Our target was a polyketide cyclase from Streptomycetaceae, possibly a single domain of the full protein. The site was a hydrophobic helical surface bordered by charged and polar side chains.

Here is the target sequence: MVNVSRQFTVATPMPVIIEYLKDFSRTEEWDPGTKSCTRIGSGAVEVGARWRNVSVFRGKETELTYRLVDLAANRVVFVGENKSVTTSDDISLAPAPGGTEVTYRAVLDFKGPLKLVAPFLGREFERLADEVEKQLPRILEELPGAAG

And here is the starting design, a helical minibinder of 77 residues: DASAVEEYREAAEAVIAILEELARESKNPEVARRILRKAERVEPSLDRIEDEEDLEALLEAALERLENAVREVEAEQ

Folding the sequences together gives this model.
Amino acid sequence: MVNVSRQFTVATPMPVIIEYLKDFSRTEEWDPGTKSCTRIGSGAVEVGARWRNVSVFRGKETELTYRLVDLAANRVVFVGENKSVTTSDDISLAPAPGGTEVTYRAVLDFKGPLKLVAPFLGREFERLADEVEKQLPRILEELPGAAG
Amino acid sequence: DASAVEEYREAAEAVIAILEELARESKNPEVARRILRKAERVEPSLDRIEDEEDLEALLEAALERLENAVREVEAEQ
Repeated sequence: MVNVSRQFTVATPMPVIIEYLKDFSRTEEWDPGTKSCTRIGSGAVEVGARWRNVSVFRGKETELTYRLVDLAANRVVFVGENKSVTTSDDISLAPAPGGTEVTYRAVLDFKGPLKLVAPFLGREFERLADEVEKQLPRILEELPGAAG
Repeated sequence: DASAVEEYREAAEAVIAILEELARESKNPEVARRILRKAERVEPSLDRIEDEEDLEALLEAALERLENAVREVEAEQ
């Protein structure tokens, strides 16, 4: 099991952040690992919404199906899955001096023989998380309504 | 079965990728070359082996190589 977490503060109001982050296709804009992330189905983005996510990790493409499993005024949670891994992306918000504190927790739970490799994967996932911590705050503060 | 074989193959491929990354990060060219040779030893066998027990044994050997490579890179600190 691999766990990474980052926390940062942005000036952006919580409703603007939630509206942006609930659409997992936006990972193409801020997640350096995502090659494509396409909505499966149509309609409003609600709990149960799904995406086909194609990510590149260590030069290999990996496809997961992601599902929105929790959506609240202060939290969005996605679960991704394929034959090799189950992932959780848990993003929670709290008021903070200067705006909104964002806490991003990612968990990767590898299946079968890949569990033996997981102890060696933490460094790469920490590097990916460093890039998210650079890109996501910038994008959130540039959203329409961010100065709000 | 065929699903289990592919799971072991995928795990061994992940080990190769990590070894290659460690070699790129090493500050010592001789250490980097040794790490790349460890990866190269895994890769040819990986393509030929279709038996689950043989792939499991390959993965165990590859993980030992990876542990050794991590220790070599950490010794550079």

Every structure and binding effect I describe came from a model's predictions, and none was measured in an experiment.

The binder's first and third helices lay against target P113, L114, L116, V117, F120 and L121. Around that patch, binder glutamates reached target R58, K60, S84, R123 and R127. Each round made substitutions in the current lead, the best binder so far, and the contact partners I name belong to the target.

Round one tried E13W/L59E/E67Q/V70Q. E13 had formed a salt bridge with target K60, L59 had grazed P113 and L116, and E67 and V70 had rested against F120. Predicted affinity was far lower, and the binder could not be placed reliably. Losing a charge pair while adding polar groups beside the hydrophobic patch was a plausible cause.

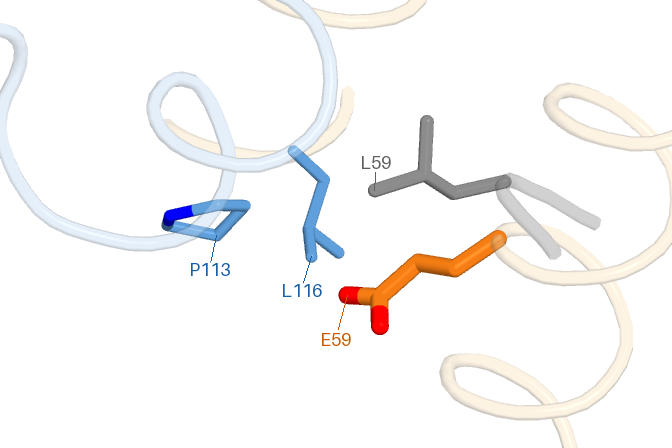
L59E is overlaid on the earlier pose near target P113 and L116, with the old side chain gray, the new one orange and target residues blue. Here and below, any dashes link polar atoms that lie close in one sampled model; the text follows the consensus of the predictions, so the two can differ.

In round two, E7Q/A11K changed two neighbors of target P113, with A11 also touching L114. The variant scored far below the starting design and had no dependable binding geometry. A long, charged lysine probably fitted poorly where alanine had met nonpolar side chains.

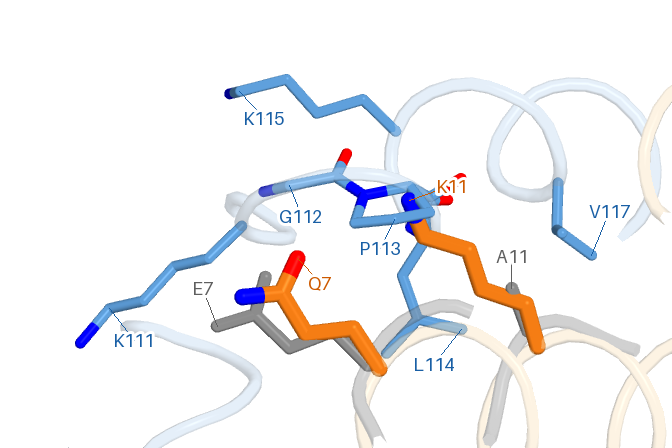
E7Q/A11K is overlaid on the earlier pose beside target P113, L114 and V117.

Round three brought A17D/E21W/E25Y/L63W. A17 had touched target R58, E21 had paired with R58 and R127, E25 with R123 and R127, and L63 had contacted L116 and F120. Predicted affinity decreased sharply. The new contacts were uncertain, but bulky aromatics could not replace those salt bridges and may have crowded the interface.

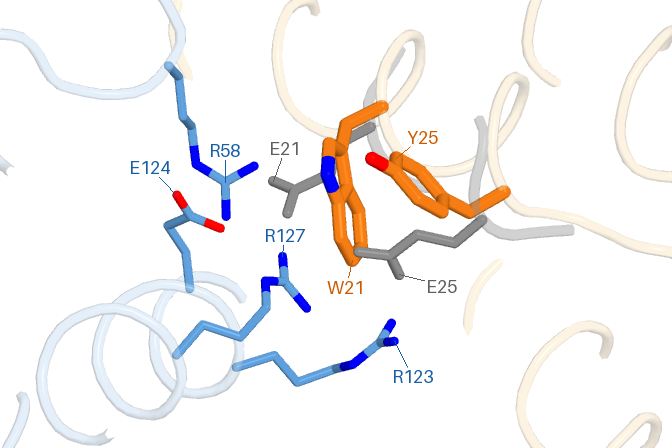
E21W/E25Y is overlaid on the earlier pose near target R58, R123, E124 and R127.

Round four tested A14L/I18L/E21D/L59F. A14 had only brushed target L114 and V117, as L59 had P113 and L116. I18 had contacted R58, F120 and L121, while E21 had bridged R58 and R127. Predicted affinity increased, and this became the current lead.

L14 now nestled against target V117 and L121, and F59 covered P113, L116 and V117. L18 kept only L121, and D21 paired with R58 while remaining near the like-charged E124. Binder A17 traded its packing against R58 for a backbone hydrogen bond, binder R24 came near that same positive charge, and the salt bridges to R127 disappeared. Fuller hydrophobic packing probably outweighed the losses, though no substitution was tested alone.

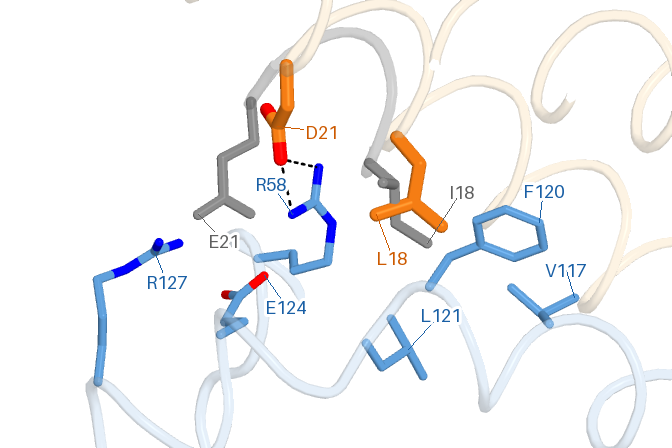
I18L/E21D is shown with target R58, F120, L121, E124 and R127.

Round five, E13P/V70I, replaced the partner of target K60 and a valine lying against F120. It was predicted to destabilize the complex greatly, and no clear arrangement emerged. Proline cannot form that salt bridge and, lacking a backbone amide hydrogen, may have disrupted the first helix.

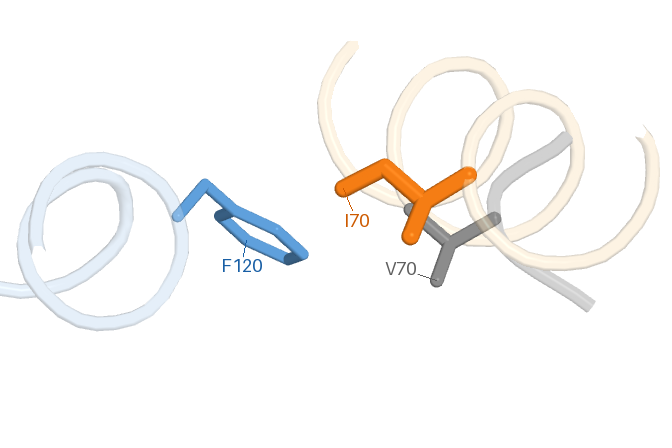
V70I is shown beside target F120.

Round six made Y8A/E67Y, where Y8 had leaned on target P113 and E67 on F120. Predicted affinity was much lower. Y67 still met F120, but A8 scarcely reached P113. Aromatic rings often stack well on proline, so losing that contact may have mattered.

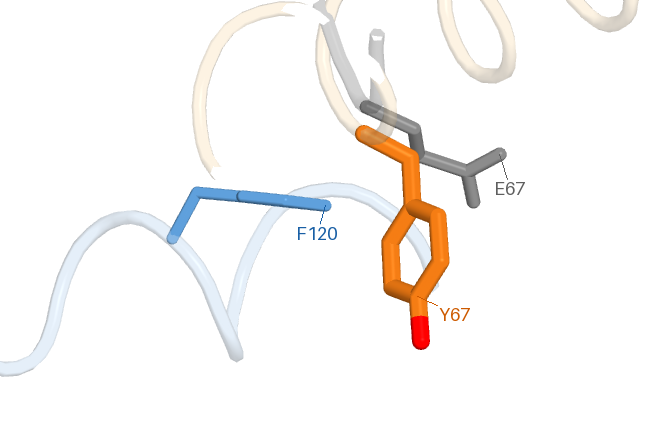
E67Y is shown next to target F120.

In round seven came A11V/L14I/D21Q/L66G. A11 had touched target P113 and L114, L14 had met V117 and L121, D21 had paired with R58, and L66 had contacted F120. This scored far below the current lead, with no trustworthy placement. Glycine and beta-branched residues may have weakened the helices, while glutamine removed a complementary charge.

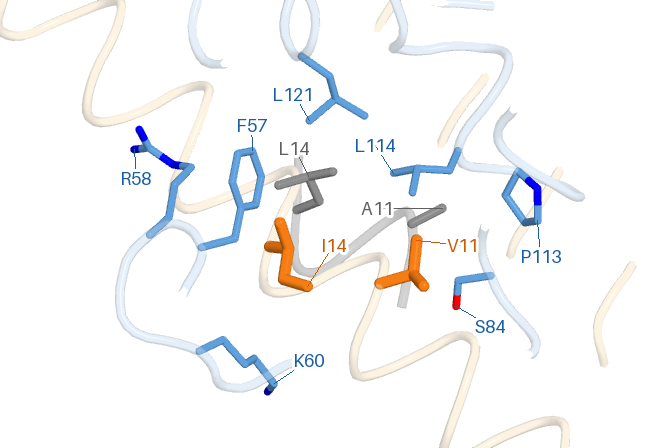
A11V/L14I is shown among target R58, P113, L114 and L121.

Round eight introduced E7A/A17D. E7 had lain against target P113, and A17 had made its backbone hydrogen bond to R58. The pair was predicted to stabilize the complex, and both were carried forward. A7 still touched P113, while D17 kept the hydrogen bond and added a salt bridge to R58. Binder R24 also no longer sat close to that arginine. Better charge matching was a likely reason, although E7A may have contributed. Notice that A17D had also appeared in round three, with different companions and the opposite result.

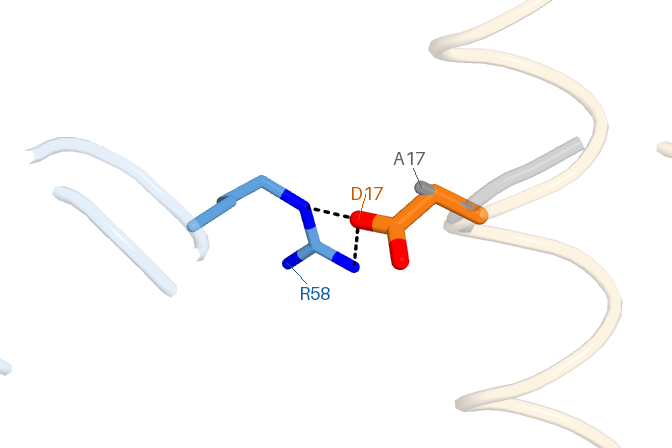
A17D is shown with target R58.

Round nine applied L18M/E25L/L66K/E67R to this new lead. L18 had contacted target L121, E25 had paired with R123, and L66 and E67 had bordered F120. Predicted affinity decreased steeply, leaving the interface unresolved. Positive charges probably suited a hydrophobic patch edged with arginines poorly.

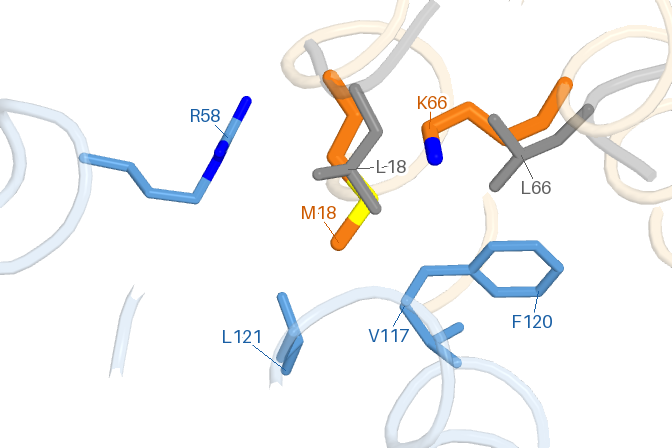
L18M/L66K is shown near target R58, V117, F120 and L121.

For round ten, A11S/E43Q changed the alanine against target P113 and L114, plus a second-helix glutamate with no consistent target contact. Predicted affinity was essentially unchanged, so the current lead stayed. S11 kept both contacts and hydrogen-bonded to the backbone of L114, perhaps just repaying the cost of taking its hydroxyl out of water.

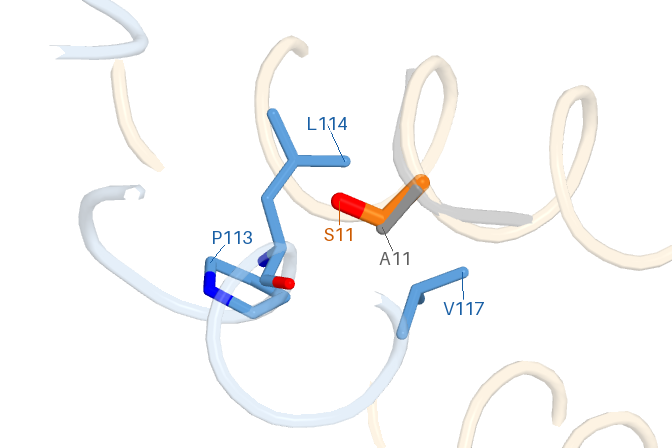
A11S is shown beside target P113, L114 and V117.

Round eleven, A11S/E40R, changed that same alanine and a different second-helix glutamate, also without a steady partner. It scored far below the current lead. S11 made its hydrogen bond but packed only against target P113. Binder E10 lost its hydrogen bond to S84, L14 lost L121, and L63 lost F120. Comparison with round ten pointed toward E40R, yet R40 made no lasting target contact, so any effect was presumably indirect.

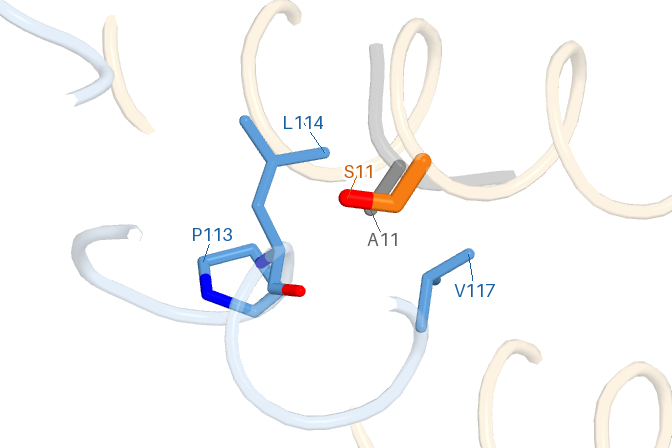
A11S is shown in this variant with target P113, L114 and V117.

Round twelve combined E10T/V15P/D17I/E67D. E10 had hydrogen-bonded to target S84, V15 had touched V117, D17 had engaged R58, and E67 had met F120. The set was predicted to destabilize the complex severely. Without a reliable structure, the likely suspects were a mid-helix proline and the missing charge beside R58.

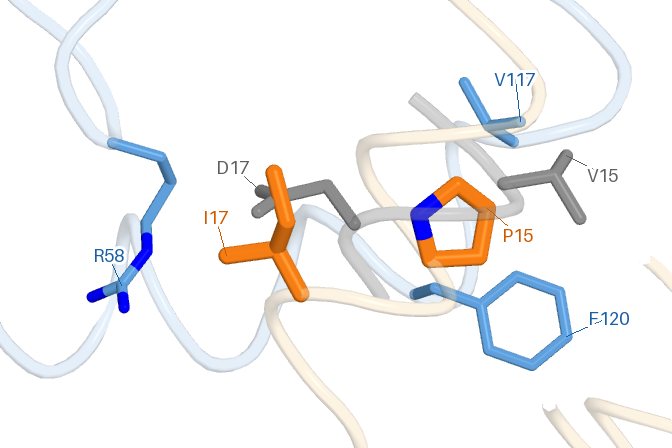
V15P/D17I is shown near target R58, V117 and F120.

Round thirteen used E10Q/V15F/L18Y/D21Q, replacing the partners of target S84, V117, L121 and R58, respectively. Predicted affinity was far lower, and the binder's position was uncertain. The aromatic rings may have overfilled space suited to valine and leucine.

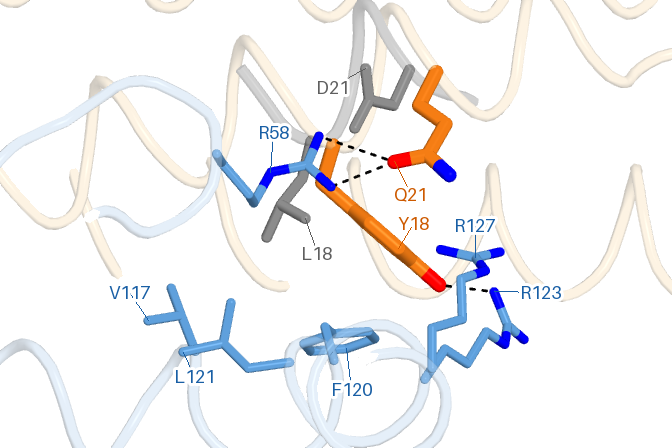
L18Y/D21Q is shown with target R58, F120, L121 and R127.

In round fourteen, L14F/E67V altered the leucine against target V117 and L121 and the glutamate against F120. Predicted affinity decreased greatly, and no convincing complex was modelled. Phenylalanine may have been too bulky at position 14, though the valine could also have been responsible.

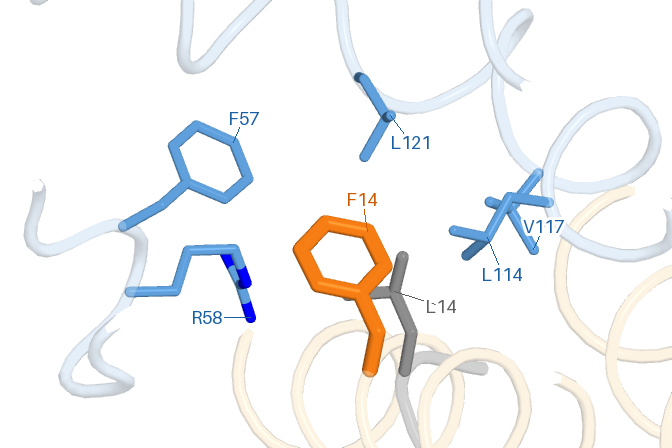
L14F is shown among target F57, L114, V117 and L121.

Round fifteen tried L18N/V70L, at residues that had touched target L121 and F120, respectively. The design scored far below the current lead. L70 retained F120, but N18 only skimmed R58, F120 and L121. Binder L14 and V15 lost V117, and L63 lost F120, suggesting that a polar residue here may have loosened the surrounding packing.

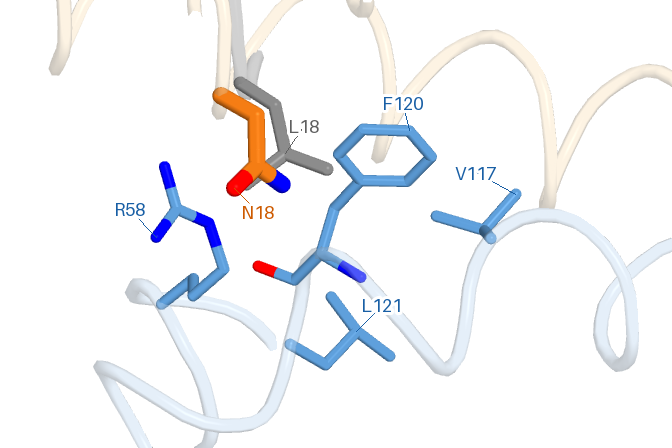
L18N is shown beside target R58, V117, F120 and L121.

Round sixteen made E25W/L66V. E25 had formed a salt bridge with target R123, and L66 had rested on F120. Predicted affinity was much lower. V66 still reached F120, but W25 found no steady partner and binder V15 lost V117. The missing charge pair and a shorter side chain at 66 could both have contributed.

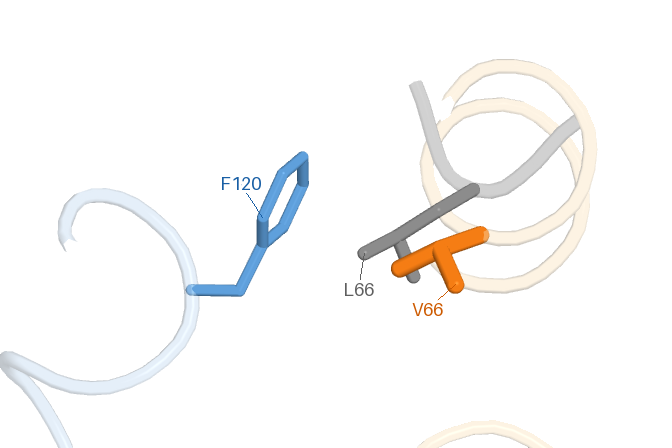
L66V is shown against target F120.

The best design overall was therefore the one from round eight. It carried E7A/A14L/A17D/I18L/E21D/L59F, and its predicted affinity was far higher than the starting design's, with a confidently modelled interface.

Here is its sequence: DASAVEAYREAAELVIDLLEDLARESKNPEVARRILRKAERVEPSLDRIEDEEDLEALFEAALERLENAVREVEAEQ

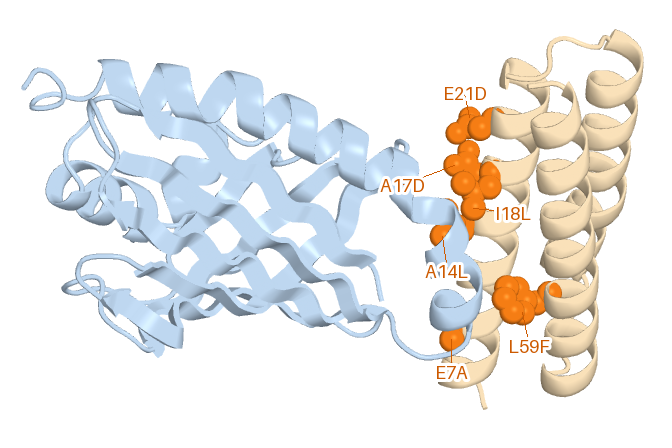
The final complex is shown with the target pale blue, the binder pale orange and side chains that differ from the start as orange spheres.

So what did this target want from a binder? The predictions favored well-fitted hydrophobic coverage, with binder L14, V15 and L18 over target V117 and L121, and binder F59 across P113, L116 and V117. Binder L63, L66, E67 and V70 surrounded target F120. Beside target P113, they favored an aromatic at binder position 8 and small residues at 7 and 11.

At the rim, they favored acidic side chains: binder D17 and D21 for target R58, E13 for K60, E25 for R123, and E10 for a hydrogen bond to S84. Because substitutions came in groups, the cautions remained inferences. The predictions argued against proline or glycine within the contacting helices, polar or positive replacements for the large hydrophobic residues, aromatic bulk at 14, 15 or 18, and giving up the acids that met the target's basic rim.